# Editing a nanobody against a CaMKII association-domain protein

The target is a Chlorobiaceae protein containing a calcium/calmodulin-dependent protein kinase II (CaMKII) association domain.

Target sequence: MTHFKTAEEILFGWVTRVCSANPDEIAALYHENAVLIPTFSPHTVMGPVAIREYFAQLATREGMGVRLHSKALRKHILSDSISTISGIYSFEFEVDGVLLSFPSRFSFVVDITQPKPIIHHHSSQVPRNLS

Starting nanobody: EVQLVESGGRLVRTGGSLRLSCAASGRTFSDEWMGWFRQAPGKEREVVAAISWSLGVTWHADFVKGRFTISRDNAKNTVYLQMNSLKPEDTAVYYCAASKGVGSFKRIHYWGQGTQVTVSS

The two are predicted to dock like this:
């Protein structure tokens, strides 16, 4: 199993796995007790079967990928093993050859001592102006 | 505009080593990623390794893990691929690639012209 040394490695690993559209490899990053609050579902997703299923549906989108906006990253080290990493990424996929982009705010809580290091992942679309 | 120039491809024996270089010019890579792809005859181009320029984090495809290492030299705007324990299956044209934004293997903005690596039995 891959062993991650930093929260940034976990984030980049997640990004590359989403871009490869392999739901098993994506879900393998999530702890068995992980909580996912995902961009494209109104439901909180918990447990390995439900998390895998969410990413399997996401992987069916043509050209599915994630573009990370690295300048917005913020990390907090909470302990020797626990960190948060937050920022903005954009989910991208094609509809009829047109690339659509969904900028989303995210936060991960990760434990670098775990082979499945993602404990919590919150991801929501960036709101439009609310005046 | 970004220009990518690969070098270092040559004929090597099975078990040998090579280092490929990709020099980037035209502008600074503060928020882009770079990667190495390869294309064997009759096969589709596939990603080998990637590096996030801004984060310094690397990723390697499973078929090269433990044998190949991507790295960068920010002062030279250069990305390297150290290739060890080479196998005949590694024979391919190796391409350097760059893209704006991390993680999109499907939307490469810039490609090099490629460098041939041939691994003999």

The target site has a helical face bearing E8, E9, F12, T16 and C19, beside a stretch running from G63 to S70 and an acidic pair, E92 and E94. The nanobody's CDR2 gathers around target F12, while its CDR3 reaches from the helix to target E92.

All structures and binding outcomes here are computed predictions, with no measurements behind them. Numbering is sequential along each chain and follows no antibody scheme. Every edit is made to the template, meaning the best nanobody design so far.

## CDR3 along the target's strands

Design 1. Does R107S, in CDR3, compromise recognition of the target?

Result: No, predicted recognition is about the same. Arginine rests against target E92 and L99, whereas serine only grazes target R67 and E92. The pose shifts and binder K106 gains a salt bridge to target E94, which may compensate. The template keeps R107.

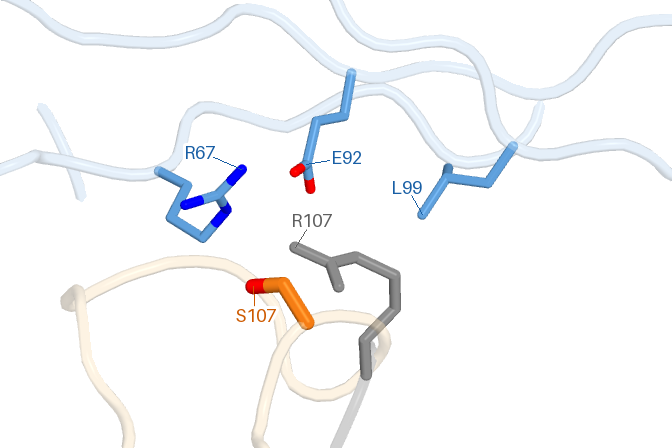
R107S, with the old side chain in gray, the new one in orange, and target R67, E92 and L99 in blue. Each close-up shows one of several predicted models, with close polar atoms joined by dashes; the description keeps to bonds found in a majority of the models.

Design 2. How does V102T, in CDR3, affect the bound state?

Result: The modelled bound state is stabilised. Threonine keeps valine's contact with target F12 and its backbone hydrogen bond to target L68, but no longer packs against L68. A similarly sized, more polar side chain may suit this strand edge better. T102 enters the template.

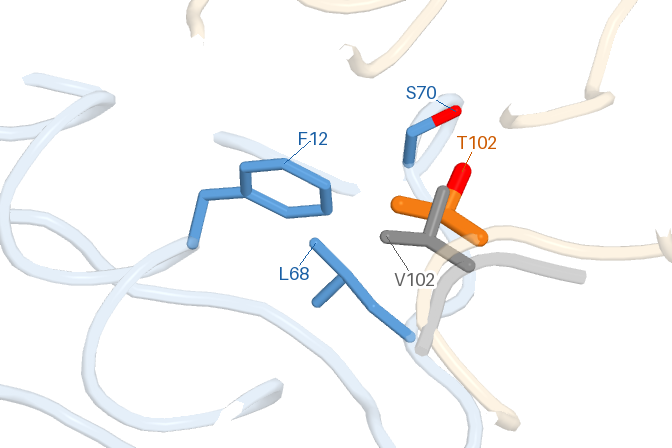
V102T beside target F12, L68 and S70.

## CDR2 and the edges of the site

Design 3. Will the target be bound less tightly after S52D in CDR2 and T102V in CDR3?

Result: Yes, less tightly in the prediction. Aspartate stays against target F12 and adds a hydrogen bond to target S70. Valine regains packing with target L68 but lacks threonine's contact with F12. Undoing the previous gain could explain the decline, so aspartate's own effect is unclear. Neither edit is kept.

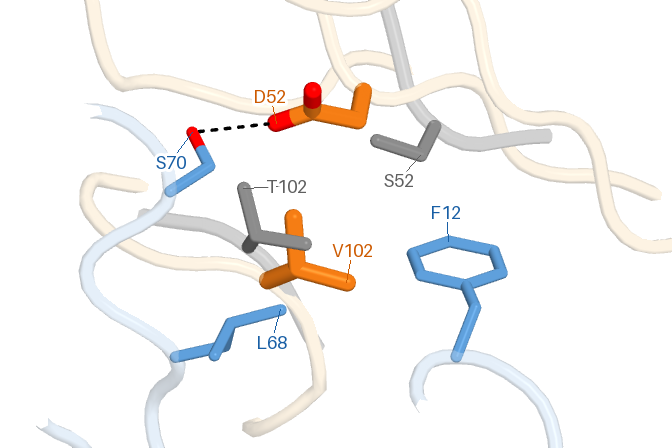
S52D and T102V with target F12, L68 and S70.

Design 4. Does S52N compromise binding relative to the template?

Result: Yes, it compromises predicted binding. Asparagine lies against target F12 just as serine does, so the contacts do not explain the loss. Space beside the ring may be limited. S52 stays.

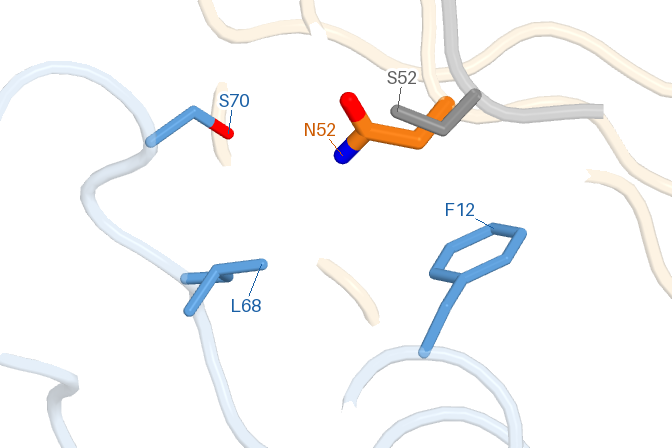
S52N near target F12, L68 and S70.

Design 5. Could V57E in CDR2, together with R107W in CDR3, boost affinity?

Result: No, predicted binding falls sharply, and no reliable pose emerges. In the template, V57 sits against target E8, E9 and F12, while R107 forms salt bridges to target E92 and E94 and a hydrogen bond to the target G63 backbone. Glutamate would bring negative charge to an acidic patch, and tryptophan cannot form salt bridges. Either edit could be responsible, and both are dropped.

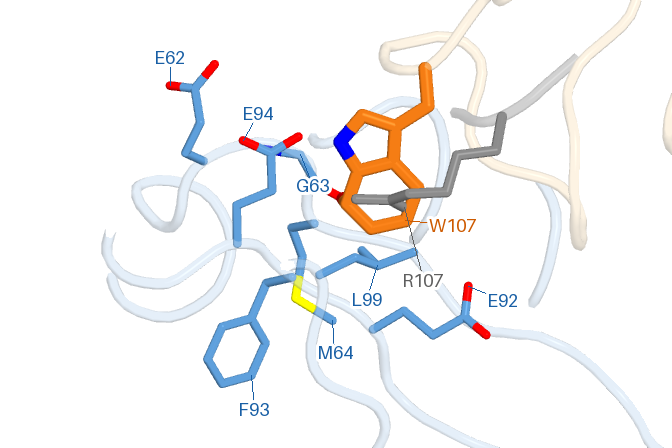
R107W with target residues including G63, E92, E94 and L99.

Design 6. Does D31R, in CDR1, compromise recognition of the target?

Result: Yes, predicted recognition is severely compromised, and the nanobody cannot be placed with confidence. D31 only brushes target S70 in the template, although it pairs with target K71 in the starting design. Repulsion between arginine and that lysine is one possible cause. D31 stays.

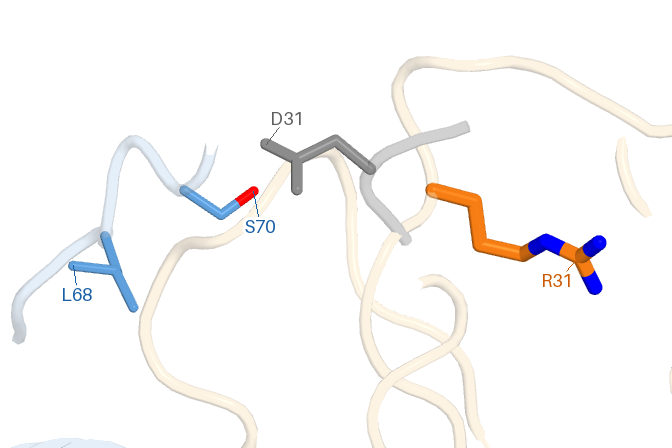
D31R laid onto the earlier design's pose, near target L68 and S70.

Design 7. How would you characterise the impact of L55Y, in CDR2, on the bound state?

Result: The modelled bound state is destabilised. Leucine contacts target L73, whereas tyrosine lies against target E8 and F12. Binder S52 loses its contact with F12, and binder S54 its hydrogen bond to target S70, suggesting that the larger ring displaces its neighbours. L55 stays.

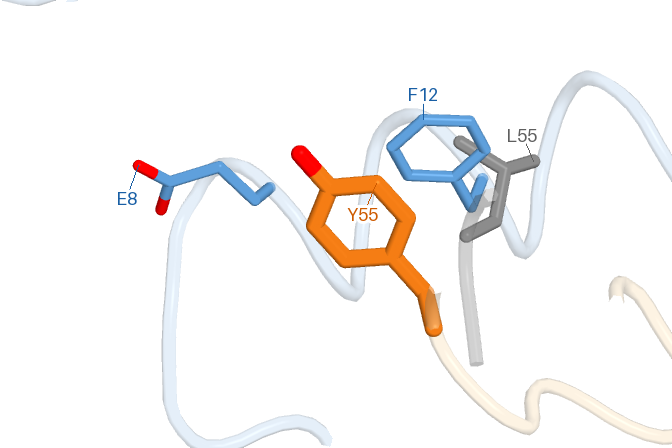
L55Y with target E8 and F12, the old binder laid onto the new pose.

Design 8. Will the target be bound less tightly after S54I and V57A, both in CDR2?

Result: No, it is predicted to be held about equally tightly. Isoleucine trades the hydrogen bond to target S70 for packing against target S70 and K71. Alanine, like valine, reaches target E8, E9 and F12. The edits may each be neutral or may offset one another. The template is unchanged.

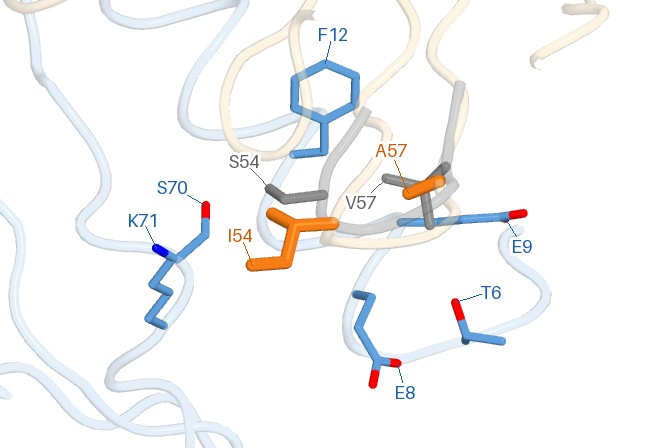
S54I and V57A with target E8, E9, F12, S70 and K71.

## CDR3 beside target R67

Design 9. Does T102G, in CDR3, compromise binding relative to the template?

Result: No, it is a predicted improvement. Glycine gives up the contact with target F12 and the backbone bond to target L68, and only skims target V66 and R67. However, binder S104 now meets target G63, and binder F105 gains a backbone hydrogen bond to target C19. Added flexibility may let the rest of the loop settle. G102 enters the template.

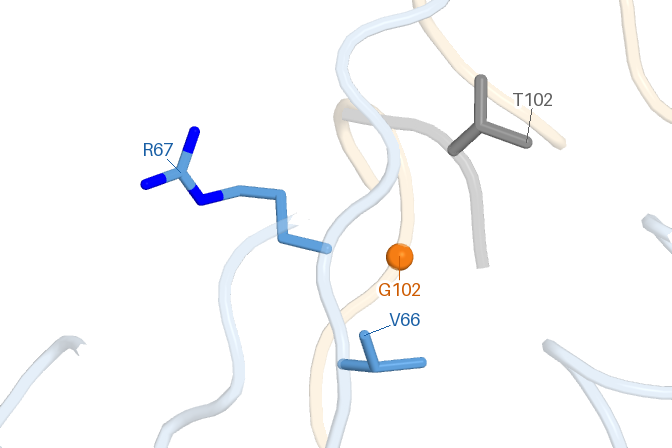
T102G with target V66 and R67, the old binder laid onto the new pose.

Design 10. Could the neighbouring edit G101Q boost affinity?

Result: No, it is expected to reduce binding. Both residues make only slight contact with target R67, but other contacts change. Binder W33 leaves target F12, binder S104 leaves target G63, and binder G103 loses its backbone bond to target V66. New contacts between binder K106 and target C19 apparently fail to compensate. The edit is not kept.

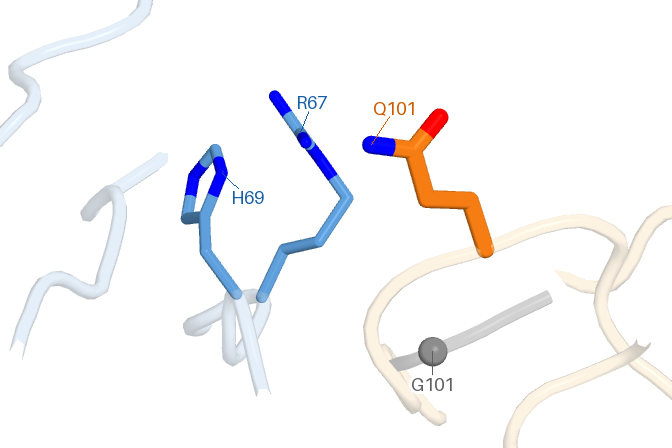
G101Q with target R67 and H69, the old binder laid onto the new pose.

Design 11. Do S54E in CDR2 and G101D in CDR3 compromise recognition of the target?

Result: Yes, predicted recognition suffers greatly. Glutamate loses serine's hydrogen bond to target S70, and aspartate sits close to target E92, where like charges may repel. Binder A50 also loses contact with target F12. The two edits cannot be judged separately, and both are dropped.

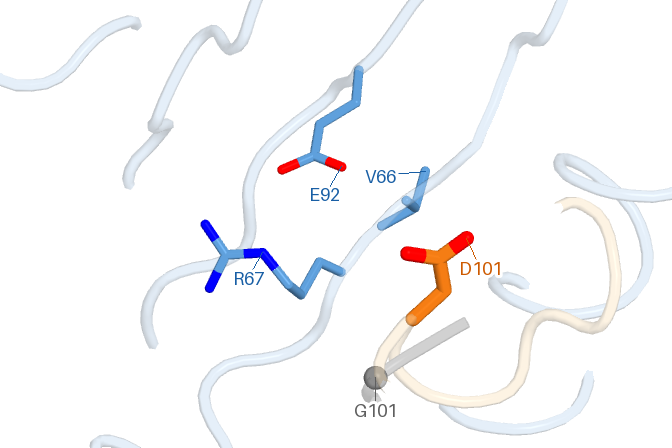
G101D with target V66, R67 and E92, the old binder laid onto the new pose.

Design 12. What do S99Q and G101Q, both in CDR3, do to the bound state?

Result: The modelled bound state is stabilised. Position 99 makes no lasting target contact before or after, and Q101 only brushes target R67 and L68. This design differs from design 10 solely by S99Q, so that edit helps when Q101 is present. Binder D62 is no longer near the like charge of target E25, but the contacts otherwise explain little; Q99 may influence the loop's shape. Both edits enter the template.

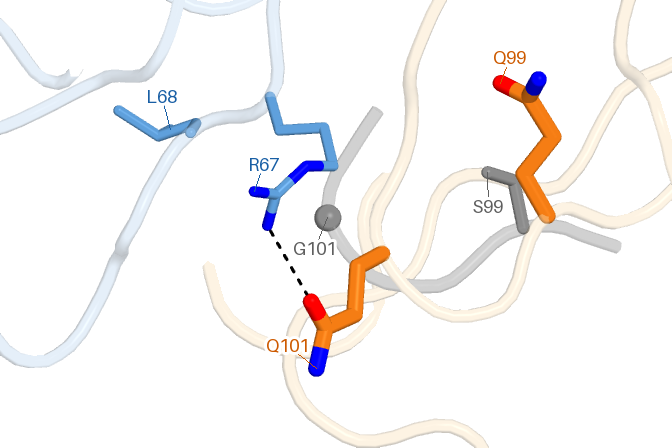
S99Q and G101Q with target R67 and L68.

## Around the target's F12 helix

Design 13. Will the target be bound less tightly after W33E in CDR1 and W59L in CDR2?

Result: Yes, far less tightly in the prediction. Both new residues still touch target F12, but leucine misses target T16, which W59 reaches. Binder R107 also loses its salt bridge to target E94. Removing two broad aromatic rings probably leaves the helix poorly covered, though neither edit is tested alone. Both tryptophans stay.

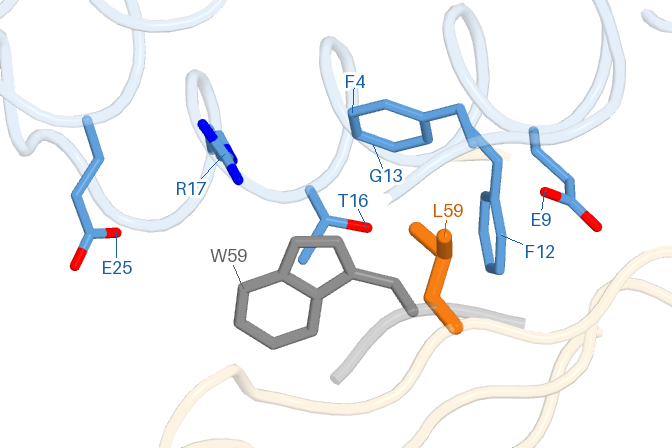
W59L with target residues including F12, G13 and T16.

Design 14. Does S52V, in CDR2, compromise binding relative to the template?

Result: Yes, it badly compromises predicted binding. Valine still meets target F12, but the pose shifts. Binder F105 loses its backbone bond to target C19 and its contact with target S20, while binder K106 moves onto C19. As with asparagine, a side chain larger than serine may fit poorly here. S52 stays.

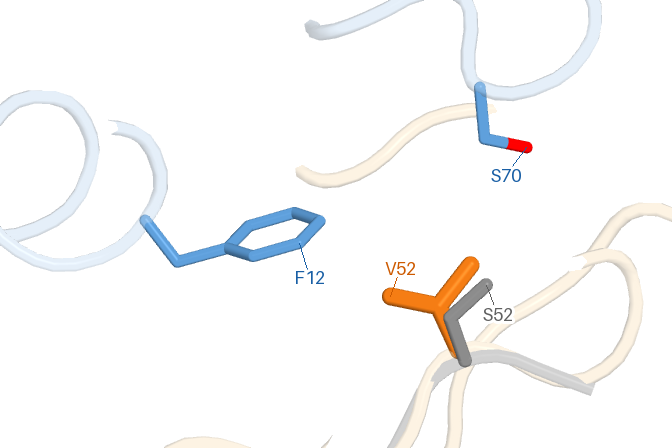
S52V with target F12 and S70, the old binder laid onto the new pose.

Design 15. Could V57I, in CDR2, boost affinity?

Result: No, it is expected to reduce binding greatly. Isoleucine touches target E8, E9 and F12 just as valine does, so the contacts leave the drop unexplained. A size limit would be consistent with alanine being tolerated in design 8. V57 stays.

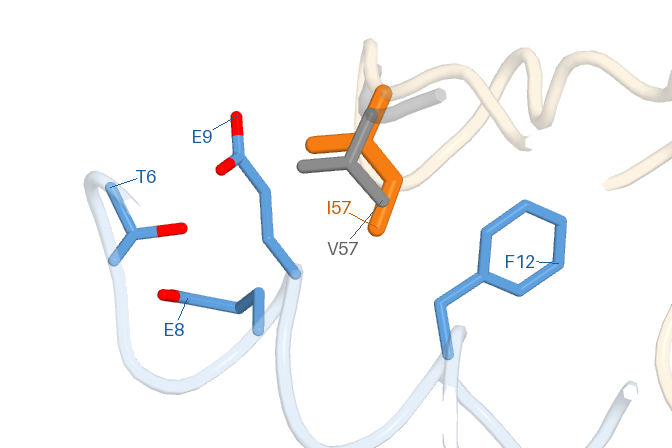
V57I beside target T6, E8, E9 and F12.

Design 16. Does G102T, in CDR3, compromise recognition of the target?

Result: No, predicted recognition improves. Where glycine makes only glancing contacts, threonine rests against target V15 and hydrogen-bonds to the backbone of target V66 and L68. Binder Q101 also settles against target R67. The preference is the reverse of that in design 9, probably because Q99 and Q101 now position the loop differently. T102 enters the template.

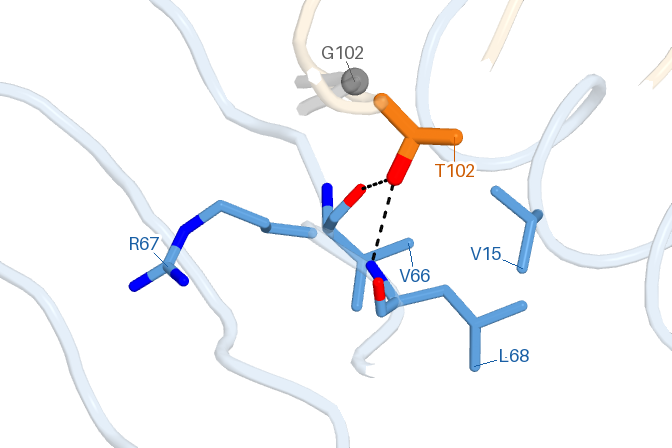
G102T with target V15, V66, R67 and L68.

## The whole interface

Design 16 is the best overall. It carries S99Q, G101Q and V102T relative to the start, is predicted to bind far better, and has a confidently modelled interface.

Final nanobody: EVQLVESGGRLVRTGGSLRLSCAASGRTFSDEWMGWFRQAPGKEREVVAAISWSLGVTWHADFVKGRFTISRDNAKNTVYLQMNSLKPEDTAVYYCAAQKQTGSFKRIHYWGQGTQVTVSS

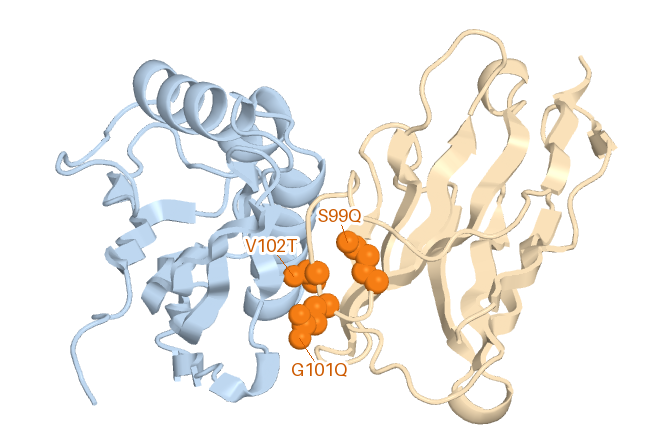
The final complex, with the target in pale blue, the binder in pale orange and side chains that differ from the start as orange spheres.

The predictions favour a binder that surrounds target F12 with aromatic W33 and W59 and compact A50, S52 and V57. Binder E32 and S54 hydrogen-bond to target S70, although isoleucine at 54 is tolerated alongside V57A.

In CDR3, they favour Q99 and Q101 together and, with that pair, a small polar threonine at 102 to bond with the target's strand backbone. Binder F105 covers target T16, C19 and S20. Binder R107 pairs with target E92 and E94, though serine is tolerated there in the starting design.

The predictions disfavour larger side chains at binder positions 52, 55 and 57, arginine at 31, and replacing both tryptophans. Acidic residues facing target E8, E9 or E92 also look unfavourable, though that evidence comes only from paired edits.